Student: How can a binder grip a site that mixes lysines and arginine with glutamates, methionines and exposed backbone? The target is methionyl-tRNA formyltransferase from Bacillota, possibly just one domain, and the binder is a nanobody.

Target: MNIEIEPLFTERVDFDTFSKSDLRAVKIVNCEEVPKSSKLLKFTLDDGTNDERIILSGIKEFYRPEELIGKNVIAILNLPPRNMMGMESNGMLLSFECKVDGKEIVKLSFIDDGVIPGSKLY

Starting nanobody: QVQLVESGGGLVQAGGSLRLSCAASGFTISSADTRWYRQAPGKEREWVAAILSTDGGTYYADSVKGRFTISRDNAKNTVYLQMNSLKPEDTAVYYCNVDFLTRFGQIEEYWGQGTQVTVSA

Backbone model:
């Protein structure tokens, strides 16, 4: 088994720059395949507000939608919006990534069910 | 480094045929979802056809079903759009579009510069 993991940092980051990222617990309320895309899942998220948050993520090859609904994950919420396949995506779900025997492994940042959606990560 | 070059456009009479090519460099075309879009003067860009990376599944807009065929040649790193039974309504600039995965579940999307197709009555 050949495991490849990206080496640790070469540059330090200051705390103020790190602190600008709005990292939150979010709950996956719904997840669905995007028509005519082999790559995208559409996530409807509870971010602790009364409004639904939509994030699109290219992890369809790694997960089926039904296994994700109800899970809590970490997201960065304050990235500029992106349009993908004519839909607006607001943020990014965080994932872990490595290679095993030359194949990419991607795992979402699943967190404890006791974490309240919208809780800030420091 | 990622490049898409469309070719094969031109002027053709109604009922004629053209084959568009989208040659890719800087990535492997089989790893991407590839789509053709078109934009007629004064109209919004509209989706025409797609070939998906996972299973090579093909999809078409209703306006072109049965007349257009999308295909992929992995050895040439190229996607084709065979356009048969062309109509004046097919006149447009045709764009090749790809998306492929990058790190952290992100998608990168690239567009070619387009190739003009003109169908005369």
């Amino acid at each position: 088994m050949n495991i490849e993991i990206e080496p640790l940092f070469t540059e330090r980051v200051d705390f103020d720059t790190f602190s600008k990222s709005d990292l939150r617990a979010v709950k996956i309320v719904n997840c669905e395949e995007v028509p005519k895309s082999s790559k995208l899942l559409k996530f409807t998220l509870d971010d602790g507000t009364n409004d639904e948050r939509i994030i699109l993520s290219g992890i369809k090859e790694f997960y089926r939608p039904e296994e994700l609904i109800g899970k809590n994950v970490i997201a960065i919420l304050n990235l500029p919006p992106r349009n993908m396949m004519g839909m607006e995506s607001n943020g990014m779900l965080l994932s872990f990534e490595c290679k095993v025997d030359g194949k990419e492994i991607v795992k979402l940042s699943f967190i404890d069910d006791g974490v309240i959606p919208g809780s800030k990560l420091y | 480094q990622v490049q898409l070059v469309e070719s094969g456009g031109g002027l053709v009479q109604a009922g004629g045929s053209l084959r568009l090519s989208c040659a890719a460099s800087g990535f492997t075309i089989s790893s991407a979802d590839t789509r053709w879009y078109r934009q007629a003067p004064g109209k919004e860009r509209e989706w025409v056809a797609a070939i998906l990376s996972t299973d090579g599944g093909t999809y078409y807009a209703d306006s072109v079903k049965g007349r257009f065929t999308i295909s992929r040649d992995n050895a040439k790193n190229t996607v084709y759009l065979q356009m048969n039974s062309l109509k004046p309504e097919d006149t447009a600039v045709y764009y090749c579009n790809v998306d492929f995965l990058t790190r952290f579940g992100q998608i990168e999307e690239y567009w070619g510069q387009g190739t003009q197709v003109t169908v005369s009555a």

Tutor: Burying a charged or polar group costs it water, so the binder has to supply a partner in return. All structures and outcomes here come from computation, not from measurement. Numbering runs sequentially along each chain, with no antibody scheme. Each round mutates the parent, the best design so far, and is compared with it.

Student: What does T102→N in CDR3 do?

Tutor: It is predicted to impair binding. Neither residue holds a steady target contact, but other binder contacts disappear: L52 with target K36, L101 with target K39, and the F104 backbone hydrogen bond to target E97. The effect seems indirect, and we keep the parent.

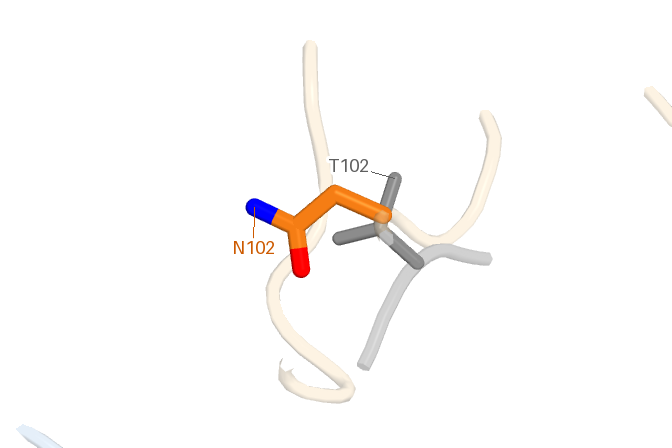
Binder T102→N, with no target residue near enough to draw; close-ups show old side chains in gray, new ones in orange and target residues in blue. In every panel, a dashed line is a polar contact in that particular model; the description keeps to bonds found in a majority of the models.

Student: And I107→E, also in CDR3?

Tutor: This scores below the parent. Isoleucine rests against target K39, L40 and G58. Glutamate keeps L40 and the backbone hydrogen bond to target R82, and it and binder E109 now touch target M84. But it leaves K39 and G58, and binder D33 loses its salt bridge to K39. A charge probably suits this partly greasy spot poorly.

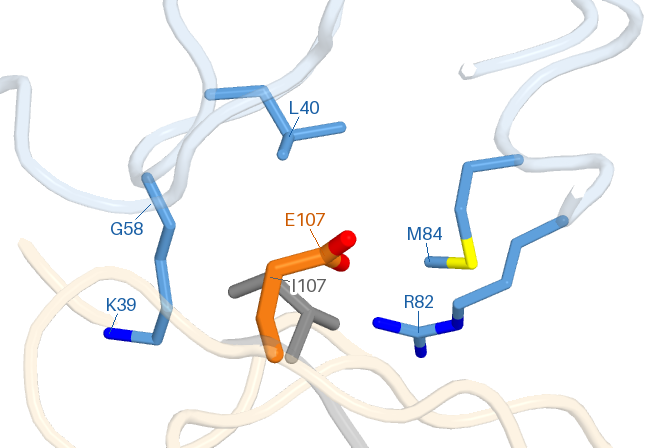
Binder I107→E with target K39, L40, G58, R82 and M84.

Student: What about F104→Y in the same loop?

Tutor: The prediction is essentially unchanged. Both residues hydrogen-bond to target E97 through their backbone, and the added hydroxyl finds no steady partner. Phenylalanine stays.

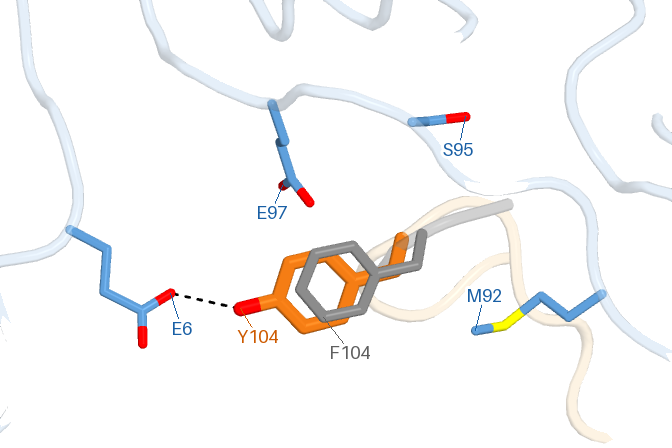
Binder F104→Y with target E6, M92, S95 and E97.

Student: How does its neighbor fare with G105→R?

Tutor: That is predicted to improve binding. Glycine offers only a backbone-to-backbone hydrogen bond with target G58. Arginine keeps it, adds another to the G58 backbone, lies along target G58, I59 and F62, and forms salt bridges with target E61 and E104. Its long stem and positive tip appear to match a hydrophobic patch edged with acids. Meanwhile binder F104 trades its bond to target E97 for packing against M92. This becomes the parent.

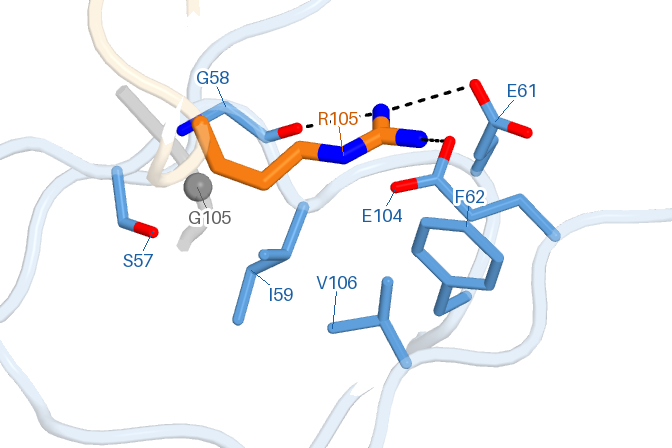
Binder G105→R with target S57, G58, I59, E61, F62, E104 and V106.

Student: Suppose we combine T54→V in CDR2 with F100→L and E108→D in CDR3?

Tutor: Together they are computed to be favorable, and all three carry forward. Valine settles against target S38, where this parent's threonine has no steady contact. Leucine gives up phenylalanine's faint touch on target K39, and aspartate preserves glutamate's salt bridge to target R82. We can't assign the gain to any one mutation.

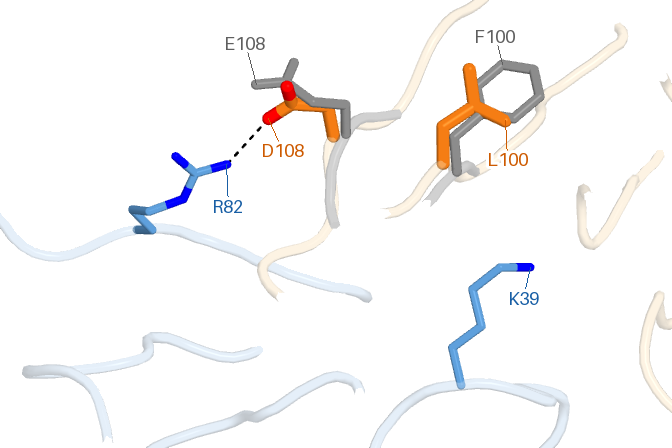
Binder E108→D and F100→L with target K39 and R82.

Student: What if we then make D108→L?

Tutor: It is expected to hurt. Leucine is similar in size but uncharged, so the salt bridge to target R82 dwindles to a graze. Binder F104 also loses target M92. The charge probably matters here, and aspartate stays.

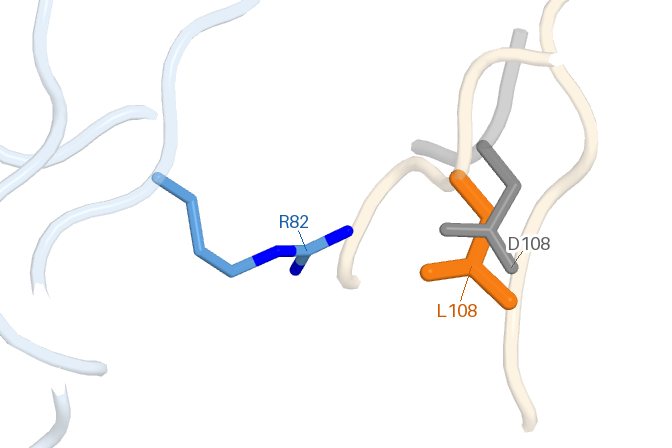
Binder D108→L with target R82.

Student: And L101→V in CDR3?

Tutor: The variant scores below the parent. Leucine spans target K39 and G58, while the shorter valine reaches only K39. Binder D33 also loses its salt bridge to K39, and framework W47 its packing against target K36.

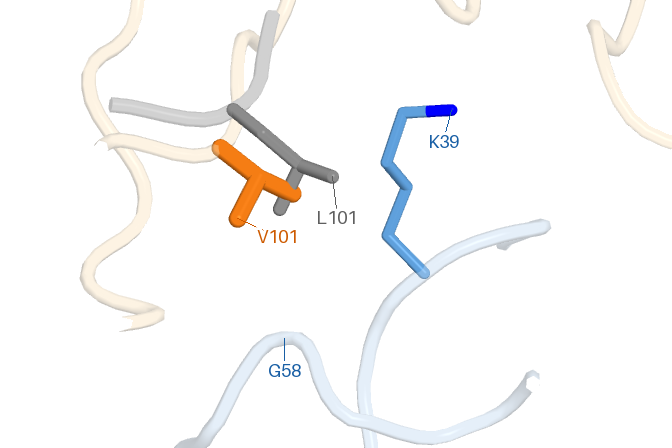
Binder L101→V with target K39 and G58.

Student: How about L101→A?

Tutor: Alanine is computed to be unfavorable too. It keeps target K39 and misses G58, and a new salt bridge from binder R105 to target E97 doesn't compensate. Both shorter side chains lose the same contact, suggesting that leucine's reach is what counts. We retain it.

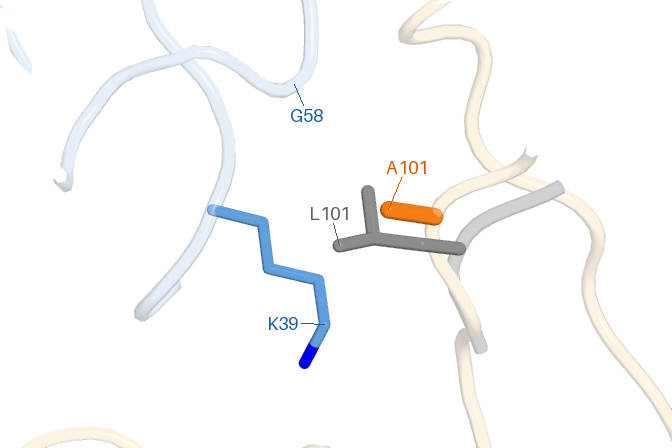
Binder L101→A with target K39 and G58.

Student: Over in CDR1, what does S31→D do?

Tutor: It scores about level with the parent. The hydrogen bond to target K39 uses the binder's backbone, which either residue provides, and the new charge gains no salt bridge. Serine remains.

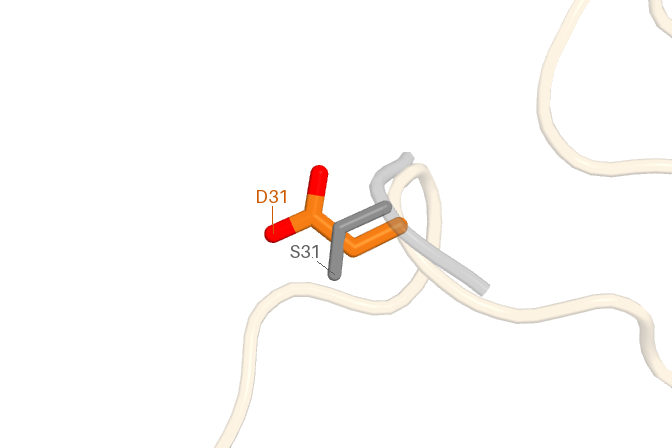
Binder S31→D, with no target residue near enough to draw.

Student: What about A32→V and D33→R in CDR1, together with R105→I?

Tutor: The combination is predicted to impair binding severely, and no reliable pose emerges. In the parent, A32 only brushes target K39, while D33 hydrogen-bonds to target S38 and pairs with K39. Arginine at 33 could repel that lysine, and isoleucine at 105 cannot form salt bridges with target E61 and E104. Both explanations are plausible, but this round can't separate them. We discard all three mutations.

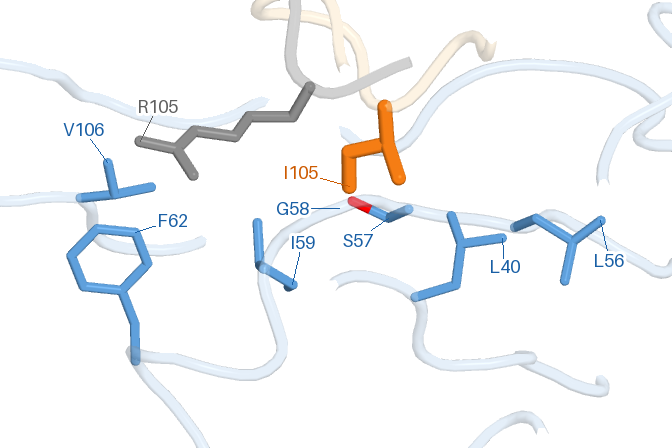
Binder R105→I, with the variant laid onto the parent's pose, beside target L40, L56, S57, G58, I59, F62 and V106.

Student: And L52→Q in CDR2?

Tutor: Glutamine is expected to hurt. Leucine lies against target K36, whereas glutamine touches S38 instead. Lysine has a long hydrocarbon stem, which probably prefers the nonpolar neighbor, so leucine stays.

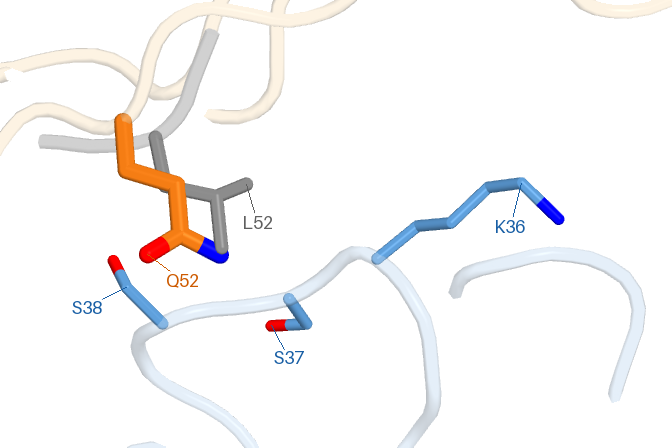
Binder L52→Q with target K36, S37 and S38.

Student: What happens with R35→V, L52→S and Q106→E, one in each CDR?

Tutor: That set scores far below the parent and is dropped. Valine loses arginine's hydrogen bond to the target K36 backbone and its packing against M85. Serine leaves K36 and merely skims target S38. Glutamate at 106 keeps target M84 and gains a salt bridge to R82, but gives up M92. Binder R105 also loses its bridge to target E61. The new ion pair can't rescue the set, though no single mutation can be blamed.

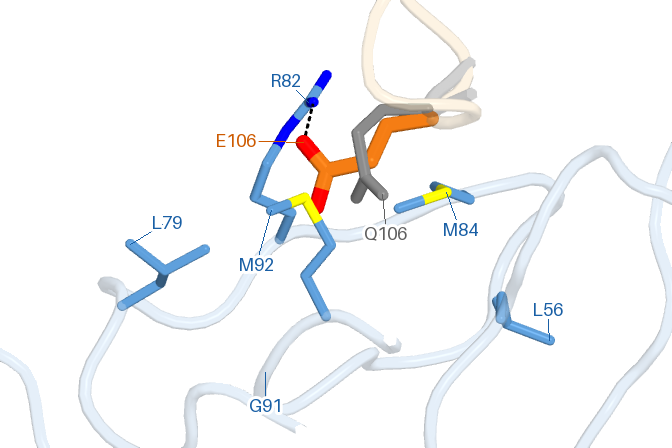
Binder Q106→E with target L56, L79, R82, M84, G91 and M92.

Student: Does R103→K in CDR3 matter?

Tutor: It is computed to be roughly neutral. Arginine has a salt bridge to target E6, and lysine has no steady contact, so that bridge seems to contribute little. The parent keeps arginine.

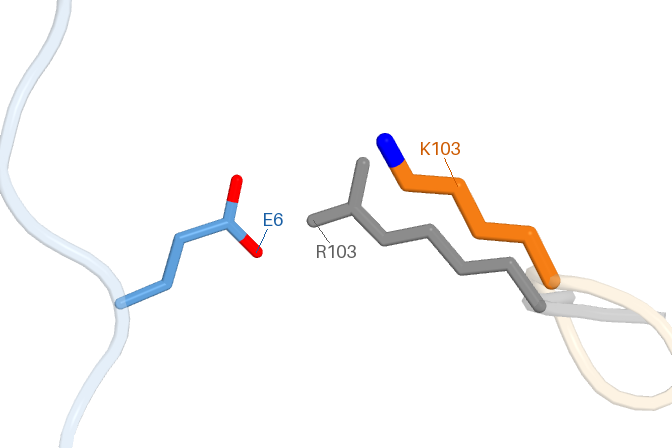
Binder R103→K with target E6.

Student: What about going back with R105→G?

Tutor: The reversal is predicted to impair binding. The backbone-to-backbone bond with target G58 survives, but the side chain's hydrogen bond, packing and salt bridges vanish, and binder Q106 loses target M84. This supports a role for the arginine side chain itself, so it stays.

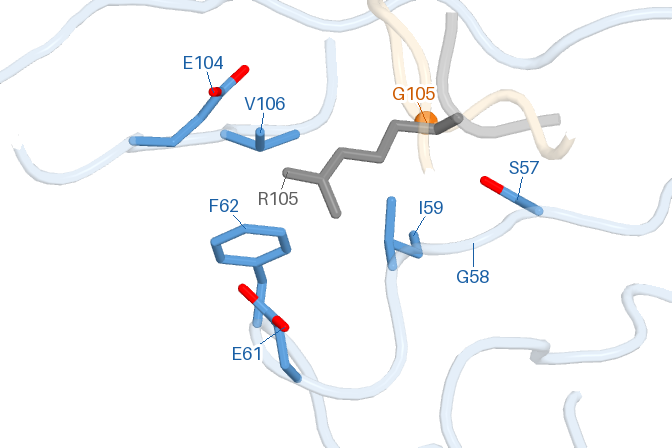
Binder R105→G with target S57, G58, I59, E61, F62, E104 and V106.

Student: And T102→N on the current parent?

Tutor: Here it is expected to help, and we adopt it. Threonine and asparagine both just graze target R82, so the contacts don't explain the gain. The same mutation scores below the starting design when made there, so its effect appears to depend on the surrounding sequence.

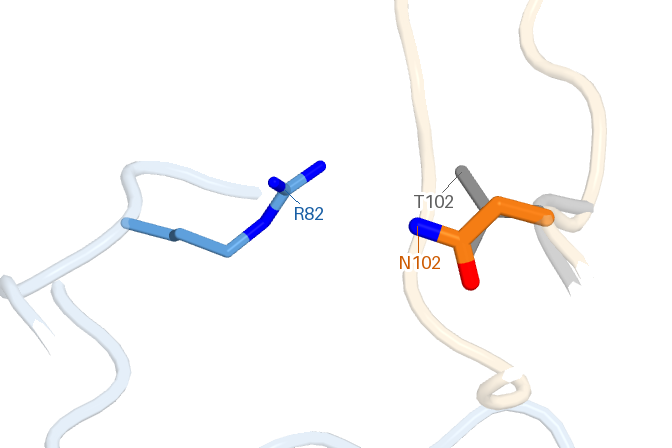
Binder T102→N with target R82.

Student: What does D33→S do in CDR1?

Tutor: It is computed to be strongly unfavorable, leaving no trustworthy pose. Aspartate packs against target S38, hydrogen-bonds to its side chain and backbone, and forms a salt bridge with K39. Serine is shorter and uncharged, and presumably cannot sustain that network. As a lone mutation, it points to D33 as an anchor, which we keep.

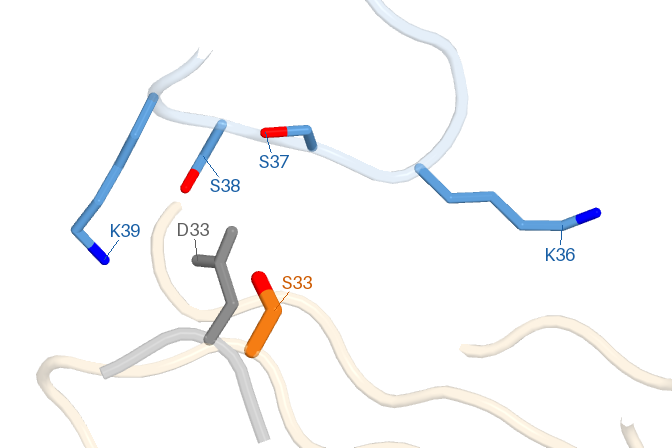
Binder D33→S with target K36, S37, S38 and K39.

Student: Which design comes out best overall?

Tutor: The one carrying T54→V, F100→L, T102→N, G105→R and E108→D. It scores far above the start, and its interface is predicted with confidence.

Final nanobody: QVQLVESGGGLVQAGGSLRLSCAASGFTISSADTRWYRQAPGKEREWVAAILSVDGGTYYADSVKGRFTISRDNAKNTVYLQMNSLKPEDTAVYYCNVDLLNRFRQIDEYWGQGTQVTVSA

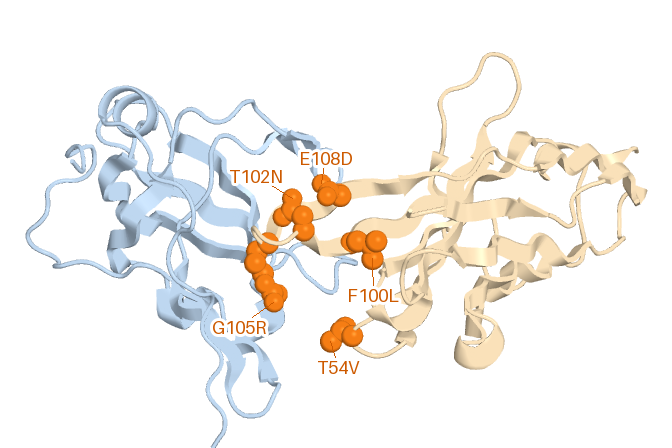
The whole final complex, with the target in pale blue, the binder in pale orange and side chains that differ from the start as orange spheres.

Student: So what does this target want from a binder?

Tutor: The predictions favor matched charges with nonpolar packing beside them. Binder position 33 wants aspartate against target S38 and K39, a lysine that binder D99 also pairs with in the final model. Position 105 wants arginine, lying along target G58, I59 and F62 and reaching E61 and E104. Position 108 wants an acid facing target R82.

Around these, the models prefer leucine at 52 against target K36, leucine at 101 spanning K39 and G58, and isoleucine at 107 against K39 and L40. Binder R35 and Q106 contact the target's methionines, though neither is tested alone. Positions 31, 103 and 104 tolerate the substitutions tried, while 102 depends on context.

The predictions argue against removing the charge at 33, 105 or 108, shortening 101, or putting polar side chains at 52 and 107. Nor should you judge a design by its salt bridges alone: a variant can gain one and still score below its parent.